# Tuning an antibody against a RelE/ParE family toxin

The target is a RelE/ParE family toxin from a type II toxin-antitoxin system of Thalassospira. The site of interest spans a helix near the start of the sequence, the loop after it and nearby strands.

Target sequence: MQPKQARRIRDVIKLIAENPARDDLDIKKMVNMDAYRVRVGQYRVIYSEDGHILDVIRVGVRGDVYKA

Starting antibody Fv: VH: EVQLVESGGNLVQPGGSLRLSCEVSGFTDDDDIMSWVRQAPGQGLEWLSIINSSGKQRYAESVKDRFTISRPDSKNTLYLQMNSLRAEDTGTYFCARSDILHLLSMDVWGQGTTVTVSS VL: DIQMTQSPSSLSASVGDRVTITCQASQDISSFLNWYQQKPGKAPKLLIYGADESATGVSSKFSGSGSGTHFTLTISSLQPEDIATYYCQQFKYSPRSFGGGTKVEIK

A model of the two together, with the target as the first chain:
């Protein structure tokens, strides 16, 4: 993942954490985990309620091409 | 590349109804947020409504209960149904796409369609 | 709702001048602010997102800065093609409020 994209993902998660009442994103609570999931472009981001990123999963065609 | 084209703007009388369309072409992302923004003549931009990828809708207070945003299953067309139109609804109506990876910026805009509400 | 106040509401400057436009938020919006350019008769165009990130294809003469409640857009050397109205927009809170705009003209 390129450094600029990593920054963008962190900023989106910070945006969500700083206003958890926002209602314009497709955020889902994980079953059996104290965590949340949101799609950010080609990534699915798993994060804690306080905004710590727990996992970043690249999906789709572009994700298959490059991971570094 | 995503392109947006609005249509359906017209002259209508106060109290009338109008449905605007926004045709979406190019790549569609299942996490994008679609918006309607209007601009009265000589005035600034006014956000009106959003619909997210799961179909959740939000409205500005000025149009709540009169306007309805919708996005049928195809995701190729966005609509704005406008009821009980008033003179202050006169303006140019833009559709726009927000990109979550670019911090919800409205990075694609249509050219707008003009609505005139006049007796 | 977050009120966004832009200043000045209009300005006139000479070709080559450095132009600074400000945007003030009614409460802390961190760095979650976008800048748009709207040329006469055209749709708005994204210039800057996240307070300081240039949109794809946008000239480096446009730069943004700020955080919290005070933000600036700078045009390093004004040219005739920069005649437009410039809008800020916050996106920390819903609804995503626009500023009232700053109209820039060449004198």
């Amino acid at each position: 993942m390129q450094p600029k994209q990593a920054r963008r993902i962190r900023d989106v998660i910070k945006l969500i954490a700083e206003n958890p009442a926002r209602d314009d994103l497709d955020i889902k609570k994980m079953v059996n985990m104290d965590a949340y999931r949101v799609r950010v472009g080609q990534y699915r981001v798993i994060y804690s309620e306080d905004g710590h990123i727990l996992d970043v999963i690249r999906v789709g065609v572009r994700g298959d091409v490059y991971k570094a | 590349e995503v392109q947006l084209v609005e249509s359906g703007g017209n002259l209508v009388q106060p109290g009338g109804s109008l449905r605007l369309s926004c045709e979406v072409s190019g790549f569609t992302d299942d996490d994008d947020i679609m918006s309607w923004v209007r601009q009265a003549p000589g005035q600034g931009l006014e956000w009106l409504s959003i619909i997210n990828s799961s179909g959740k809708q939000r409205y500005a207070e000025s149009v709540k209960d009169r306007f309805t945003i919708s996005r049928p299953d195809s995701k190729n067309t966005l609509y704005l149904q406008m009821n009980s139109l008033r003179a202050e609804d006169t303006g140019t109506y833009f559709c726009a796409r927000s990109d979550i990876l670019h911090l919800l910026s409205m990075d694609v805009w249509g050219q707008g369609t003009t609505v005139t509400v006049s007796s | 709702d977050i009120q966004m106040t832009q200043s000045p509401s209009s300005l006139s400057a000479s070709v080559g001048d450095r132009v600074t436009i400000t945007c003030q938020a009614s409460q802390d919006i961190s760095s979650f602010l976008n800048w748009y350019q709207q040329k006469p008769g055209k749709a708005p165009k994204l210039l800057i997102y996240g307070a300081d990130e240039s949109a794809t294809g946008v000239s480096s003469k446009f730069s943004g800065s700020g955080s919290g409640t005070h933000f600036t857009l700078t045009i390093s050397s004004l040219q005739p093609e920069d005649i437009a109205t410039y809008y800020c927009q916050q996106f920390k809170y819903s609804p995503r409020s626009f500023g009232g705009g700053t109209k820039v003209e060449i004198k």

Positions are numbered sequentially along each chain. Structures are predicted, and each mutation's effect is inferred from a computed score for the interface, with nothing measured. Every round mutates the template, meaning the best design so far.

## The light-chain loops

Round 1. The starting design has no reliable pose, so its contacts are unknown. What follows from light-chain S to D at position 30, F to L at 32 and Y to S at 49?

Result: The variant is inferior by the score. It also lacks a reliable pose, leaving no contacts to explain the drop.

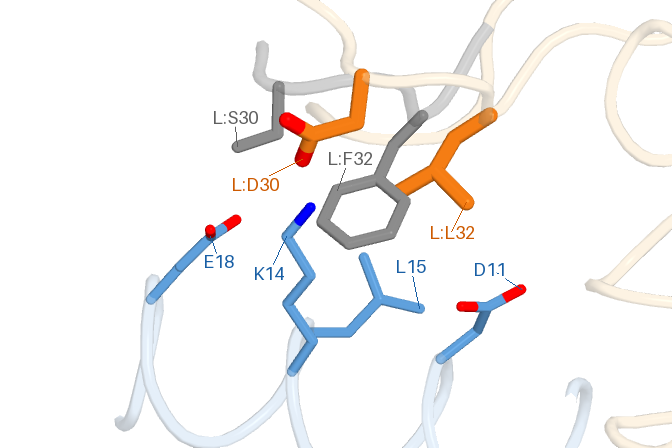
Light-chain S to D at 30 and F to L at 32 near target D11, K14, L15 and E18, with old side chains gray, new ones orange and target residues blue. These views use one predicted model apiece and draw its polar contacts as dashes; only those that persist from model to model count as bonds in the text.

Round 2. What does light-chain S to Q at position 94, in CDR-L3, do alone?

Result: The score is essentially unchanged, and the pose remains uncertain. The starting design stays the template.

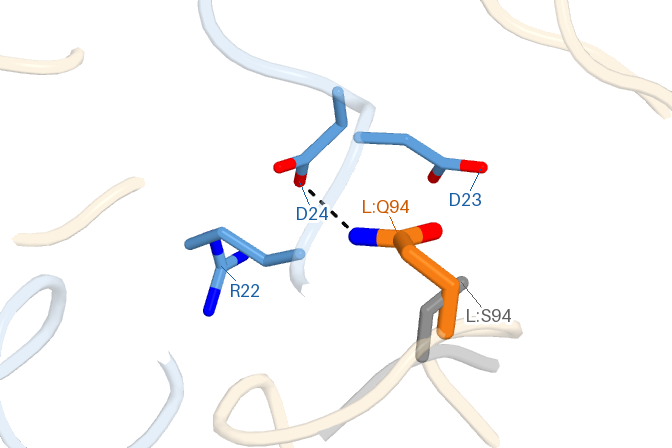
Light-chain S to Q at 94, with target R22, D23 and D24.

Round 3. What if that mutation is paired with light-chain K to Y at position 92?

Result: The pair is superior by the score and enters the template. A pose emerges in which Y92 rests against target L15 and E18, its backbone hydrogen-bonding to R22, while Q94 lies against R22. Since Q94 alone made no difference, the tyrosine probably drives the gain by covering hydrophobic L15, though it may need Q94's help.

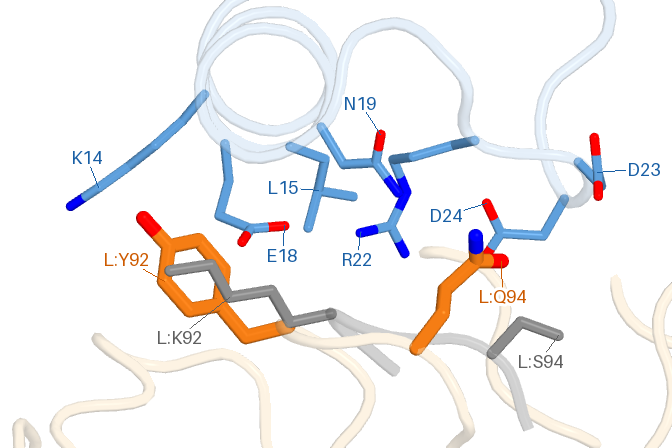
Light-chain K to Y at 92 and S to Q at 94, with target L15, E18 and R22 to D24.

## CDR-H3 and the target helix

Round 4. Heavy-chain D30 grazes target R39, and heavy-chain L103 lies against D11. Light-chain E53 forms salt bridges with target R7 and R8, close to the like-charged D11. How do heavy-chain D to E at position 30 and L to Y at 103 fare with light-chain E to D at 53?

Result: By the score, this set is inferior. E30 makes no lasting contact, Y103 meets target R8 and hydrogen-bonds to D11, and the shorter D53 pairs with K4 instead of the arginines. Losing those bridges may be the cost, but no mutation is isolated.

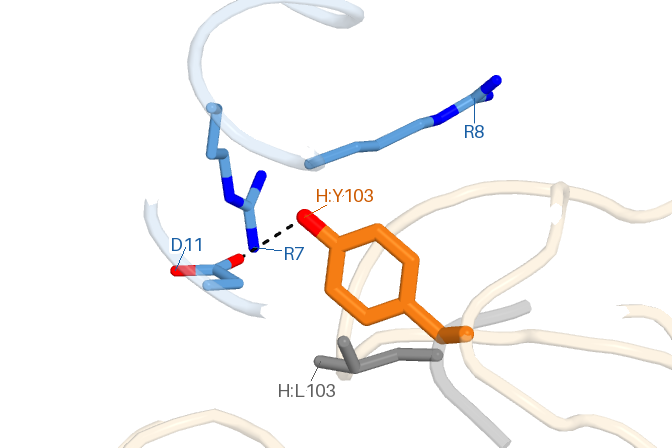
Heavy-chain L to Y at 103, with target R7, R8 and D11.

Round 5. Heavy-chain L103 touches target D11, and the backbone of light-chain F91 hydrogen-bonds to target R22. What comes of heavy-chain L to P at position 103 with light-chain F to H at 91?

Result: The variant is far inferior by the score and has no dependable pose. Proline may distort CDR-H3, or the more polar histidine may fit poorly near target L15.

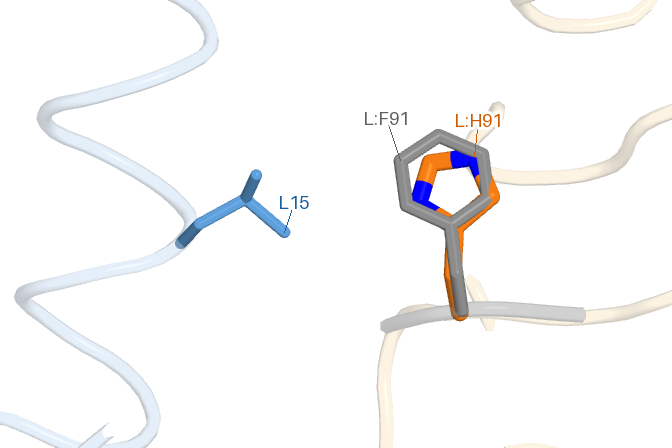
Light-chain F to H at 91, overlaid on the earlier design's pose, with target L15.

Round 6. Heavy-chain L101 sits against target G41, light-chain S30 hydrogen-bonds to K14, and light-chain Y93 rests on E18. What is the effect of heavy-chain L to D at position 101, plus light-chain S to A at 30 and Y to R at 93?

Result: The score rates this inferior, and the pose becomes uncertain. Two packing side chains turn charged and a hydroxyl disappears, any of which could be responsible.

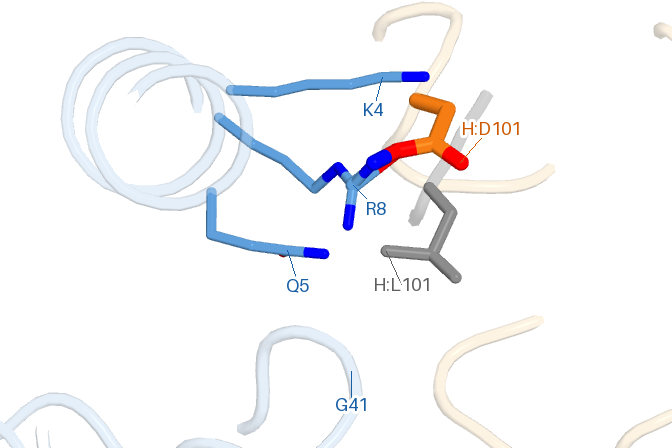
Heavy-chain L to D at 101, with target K4, Q5, R8 and G41.

Round 7. Heavy-chain K56 brushes target D23 and I27, while S98 and H102 have no stable target contact. Where do heavy-chain K to N at position 56, S to I at 98 and H to D at 102 lead?

Result: They give a design superior by the score, and all three join the template. D102 forms a salt bridge with target R8, N56 only grazes D23, and I98 stays clear of the target. Elsewhere, heavy-chain I33 reaches target L25 and the light-chain G50 backbone bonds to R7, while heavy-chain N52, S54 and I100 lose contacts with L25, D26 and V12, respectively. An acid facing the basic start of the helix is a plausible benefit, though D102 is never tested alone.

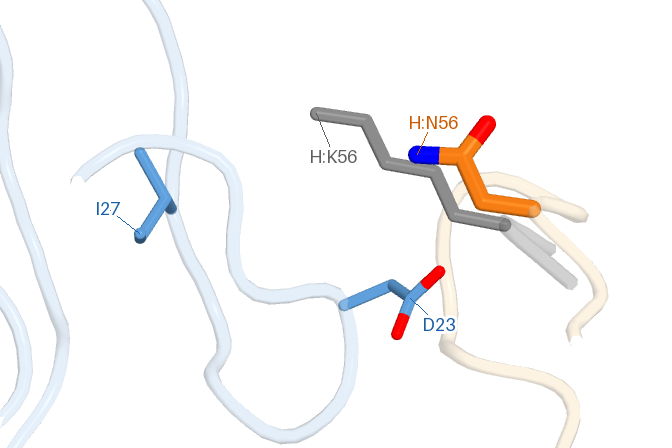
Heavy-chain K to N at 56, with target D23 and I27.

Round 8. Light-chain E53 now forms salt bridges with target K4, R7 and R8. How does E to F at position 53 compare?

Result: Phenylalanine is inferior by the score. It lies against target K4 and R7 but cannot pair with their charges. Together with round 4, this suggests the patch prefers an acid with glutamate's reach.

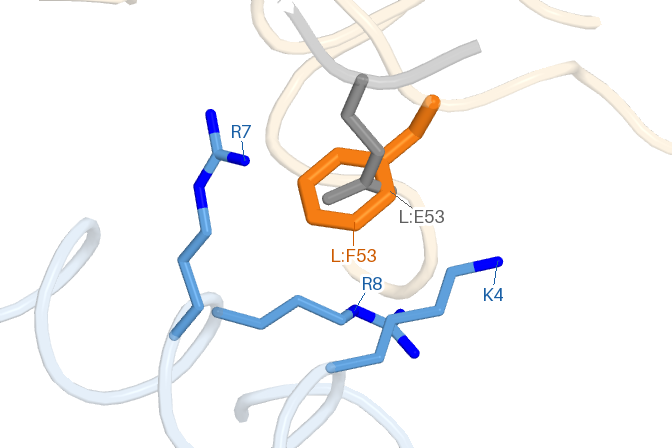
Light-chain E to F at 53, with target K4, R7 and R8.

Round 9. Heavy-chain L101 touches target G41, heavy-chain L104 nestles against L15, D24 and L25, and light-chain S30 bonds to K14. What about heavy-chain L to P at position 101 and L to T at 104, with light-chain S to T at 30?

Result: The combination proves far inferior by the score, with no trustworthy pose. Removing two leucines may strip hydrophobic packing from CDR-H3, though T30 could also contribute.

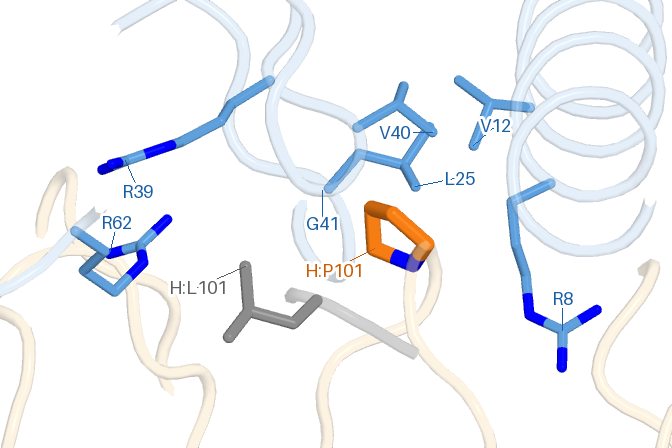
Heavy-chain L to P at 101, overlaid on the earlier design's pose, with target R8, V12, V40 and G41.

## The light-chain tyrosines

Round 10. Heavy-chain D29 has a salt bridge with target R39, and light-chain Y92 covers L15 and E18. What happens with heavy-chain D to M at position 29 and light-chain Y to G at 92?

Result: The score marks the pair far inferior, and no reliable pose remains. Losing the ring is a likely cause given round 3, but the salt bridge goes too.

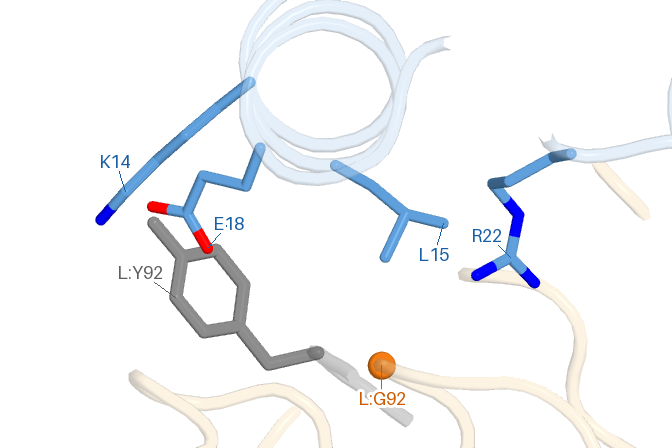
Light-chain Y to G at 92, with target K14, L15, E18 and R22.

Round 11. Light-chain Y49, a framework residue, lies along target R7 and R8 and hydrogen-bonds to D11, while Y93 rests on E18. How does the design respond to light-chain Y to R at position 49 and Y to K at 93?

Result: It is far inferior by the score, and the pose shifts. R49 sits near the like-charged target R8, and K93 only skims N19 and R22. Heavy-chain I33, L101 and L104 lose packing as S54 and I100 gain contacts. Repulsion at 49 and the missing ring at 93 may both matter.

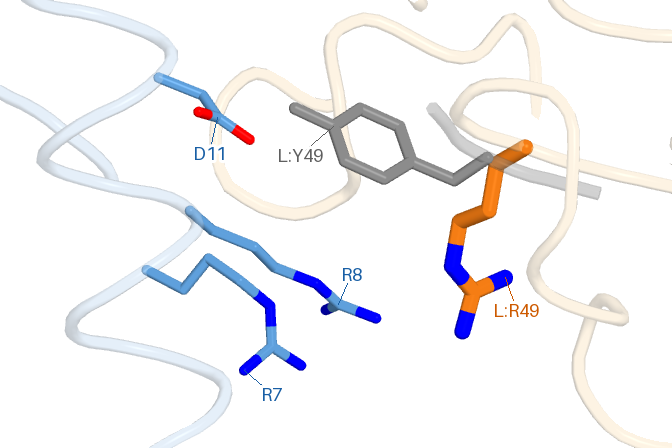
Light-chain Y to R at 49, with target R7, R8 and D11.

Round 12. What does light-chain Y to G at position 49 do, removing the side chain that meets target R7, R8 and D11?

Result: The two designs are about level by the score, and the template keeps Y49. G49 has no persistent target contact, so the tyrosine's interactions appear dispensable here.

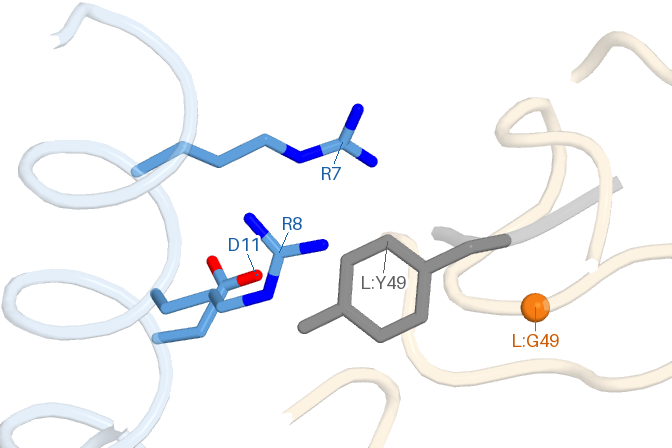
Light-chain Y to G at 49, with target R7, R8 and D11.

Round 13. Heavy-chain R58 forms a salt bridge with target D23. Light-chain Q94 hydrogen-bonds to the same D23 and touches R22, while Y49 still bonds to D11. What follows from heavy-chain R to Y at position 58, with light-chain Y to D at 49 and Q to I at 94?

Result: This variant is far inferior by the score and cannot be placed with confidence. Target D23 would lose both partners, and D49 might repel target D11, but these effects cannot be separated.

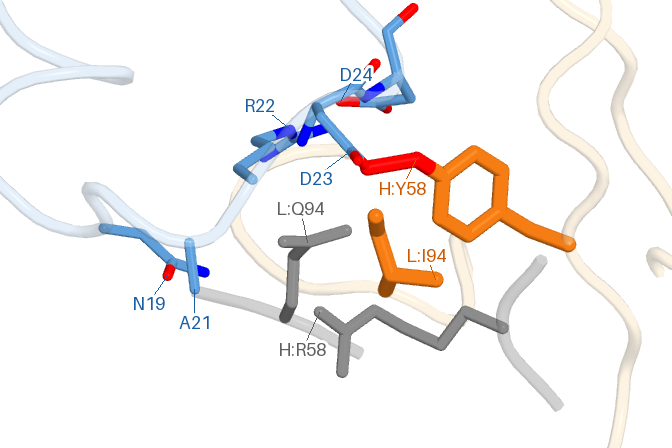
Heavy-chain R to Y at 58 and light-chain Q to I at 94, with target R22, D23 and D24.

## The target's strands, loop and helix

Round 14. Heavy-chain I100 leans on target R39. How does I to R at position 100 fare?

Result: Arginine is superior by the score and is carried into the template. Its backbone hydrogen-bonds to that of target G41. Light-chain R96 now packs against target D24 and bonds to its backbone, while heavy-chain L104 leaves L25. Yet R100 lies near target R39 and R96 near R22, both like-charge pairs. The gain may come from a resettled interface, since the new side chain's own contacts do not explain it.

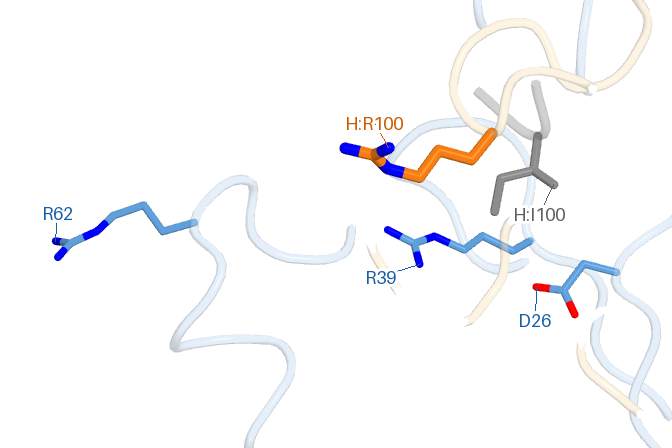
Heavy-chain I to R at 100, with target D26, R39 and R62.

Round 15. Heavy-chain D31 just reaches target D26 and K28, heavy-chain S53 hydrogen-bonds to D26, and light-chain S30 bonds to K14. What results from heavy-chain D to A at position 31 and S to D at 53, with light-chain S to R at 30?

Result: By the score the set is far inferior, and its pose is unresolved. D53 would face target D26 and R30 would face K14, so either may swap a hydrogen bond for repulsion.

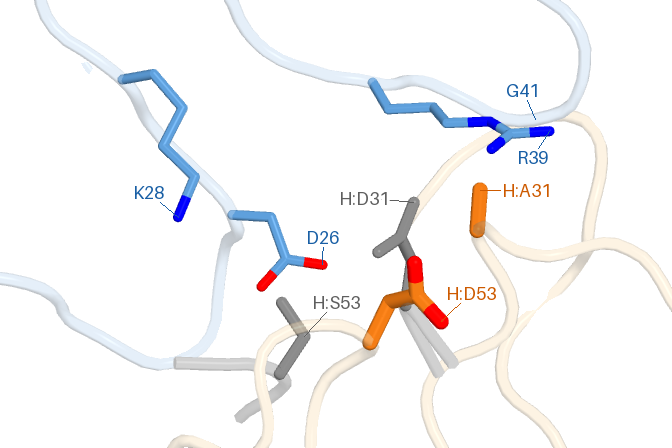
Heavy-chain D to A at 31 and S to D at 53, with target D26, K28 and R39.

Round 16. Light-chain Y49 still contacts target R7, R8 and D11. What is the effect of Y to F at position 49?

Result: Dropping the hydroxyl leaves the design far inferior by the score. F49 touches only target R8. The bridge from heavy-chain D102 to R8 and a bond from light-chain Q94 to D23 vanish, while heavy-chain N56 settles against D23. Glycine was tolerated in the previous template, so the missing D11 bond is an incomplete explanation. A wholly nonpolar ring may disturb this charged patch more than a gap does.

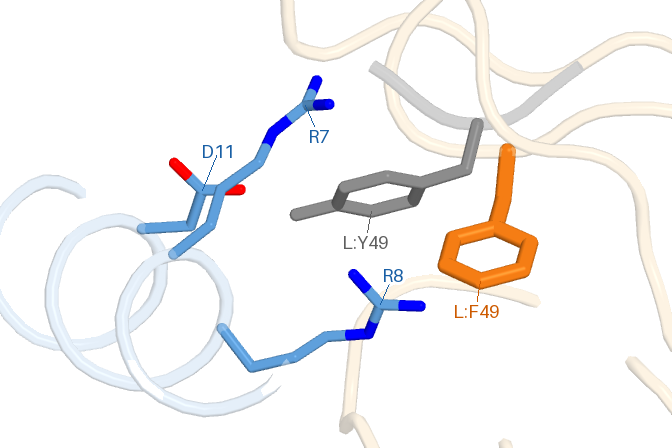
Light-chain Y to F at 49, with target R7, R8 and D11.

Round 17. Light-chain S30 hydrogen-bonds to target K14. How does S to I at position 30 compare?

Result: Isoleucine comes out far inferior by the score, without a credible pose. Variants carrying D, A, T or R here also fell, though alongside other mutations. The position seems to suit serine's combination of small size and a hydroxyl.

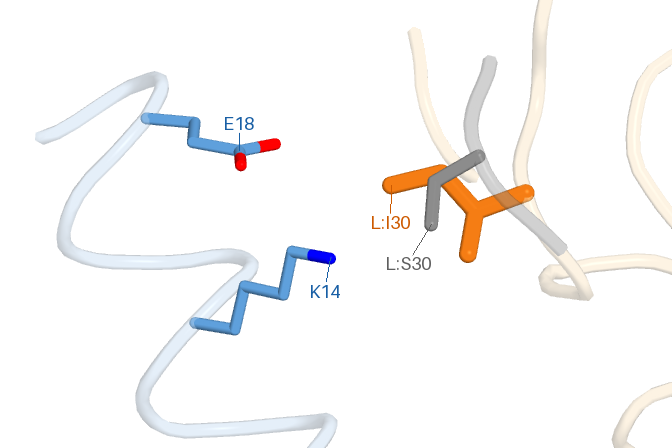
Light-chain S to I at 30, with target K14 and E18.

Round 18. Heavy-chain N52 hydrogen-bonds to the backbone of target D23. What does N to T at position 52 do?

Result: The score finds it far inferior. T52 loses that bond and rests against target D24, which heavy-chain I33 no longer touches. New contacts from heavy-chain N56 to D23 and light-chain Y92 to E18 do not compensate. Threonine is probably too short to replace the amide's bond.

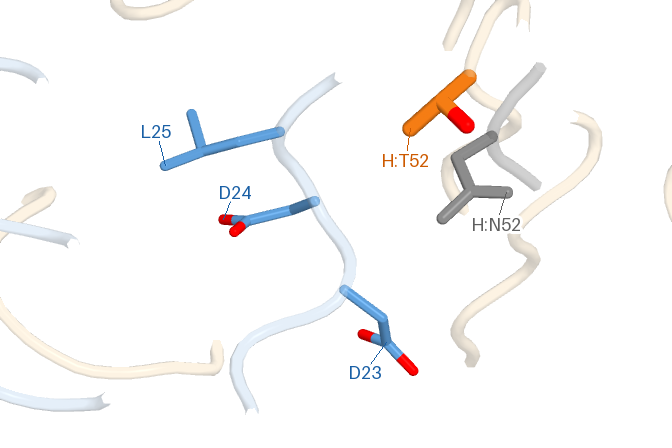
Heavy-chain N to T at 52, with target D23, D24 and L25.

## The whole interface

The best design is the template from round 14. It carries light-chain Y92 and Q94 with heavy-chain N56, I98, R100 and D102. It is far superior to the start by the score, and its interface is predicted with moderate confidence.

Final sequence: VH: EVQLVESGGNLVQPGGSLRLSCEVSGFTDDDDIMSWVRQAPGQGLEWLSIINSSGNQRYAESVKDRFTISRPDSKNTLYLQMNSLRAEDTGTYFCARIDRLDLLSMDVWGQGTTVTVSS VL: DIQMTQSPSSLSASVGDRVTITCQASQDISSFLNWYQQKPGKAPKLLIYGADESATGVSSKFSGSGSGTHFTLTISSLQPEDIATYYCQQFYYQPRSFGGGTKVEIK

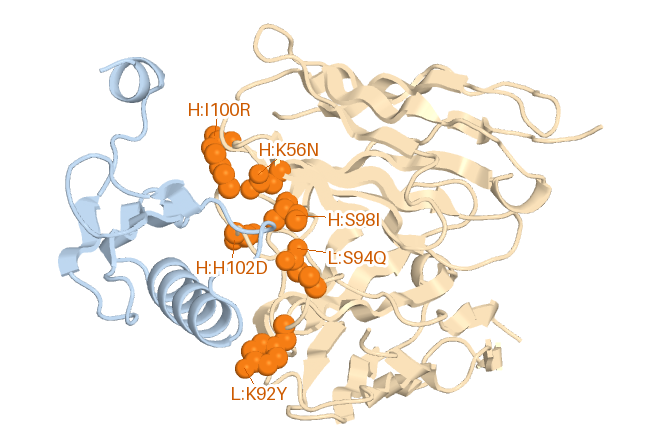
The final complex, with the target pale blue, the binder pale orange and side chains that differ from the start as orange spheres.

At the basic start of the target helix, the predictions favor acids: light-chain E53 against R7 and R8, light-chain D52 against R7, and heavy-chain D102 against R8. Light-chain position 49 accepts tyrosine and, in an earlier template, glycine. Further along, they favor light-chain S30 beside target K14 and bulky side chains around L15, supplied by light-chain F32, F91 and Y92 and heavy-chain L104.

The target's acidic loop is predicted to prefer well-placed polar partners. Heavy-chain N52 and R58 and light-chain Q94 engage D23, light-chain R96 pairs with D24, and heavy-chain S53 bonds to D26. Near target G41, arginine is favored over isoleucine at heavy-chain position 100, for reasons that remain uncertain.

The clearest predicted penalties come from nonpolar replacements at light-chain positions 30 and 53, phenylalanine at light-chain 49 and threonine at heavy-chain 52. On the weaker evidence of combined mutations, the predictions also disfavor proline in CDR-H3, removing the rings at light-chain 92 and 93, and turning hydrogen-bonding residues into charges that match their target neighbours.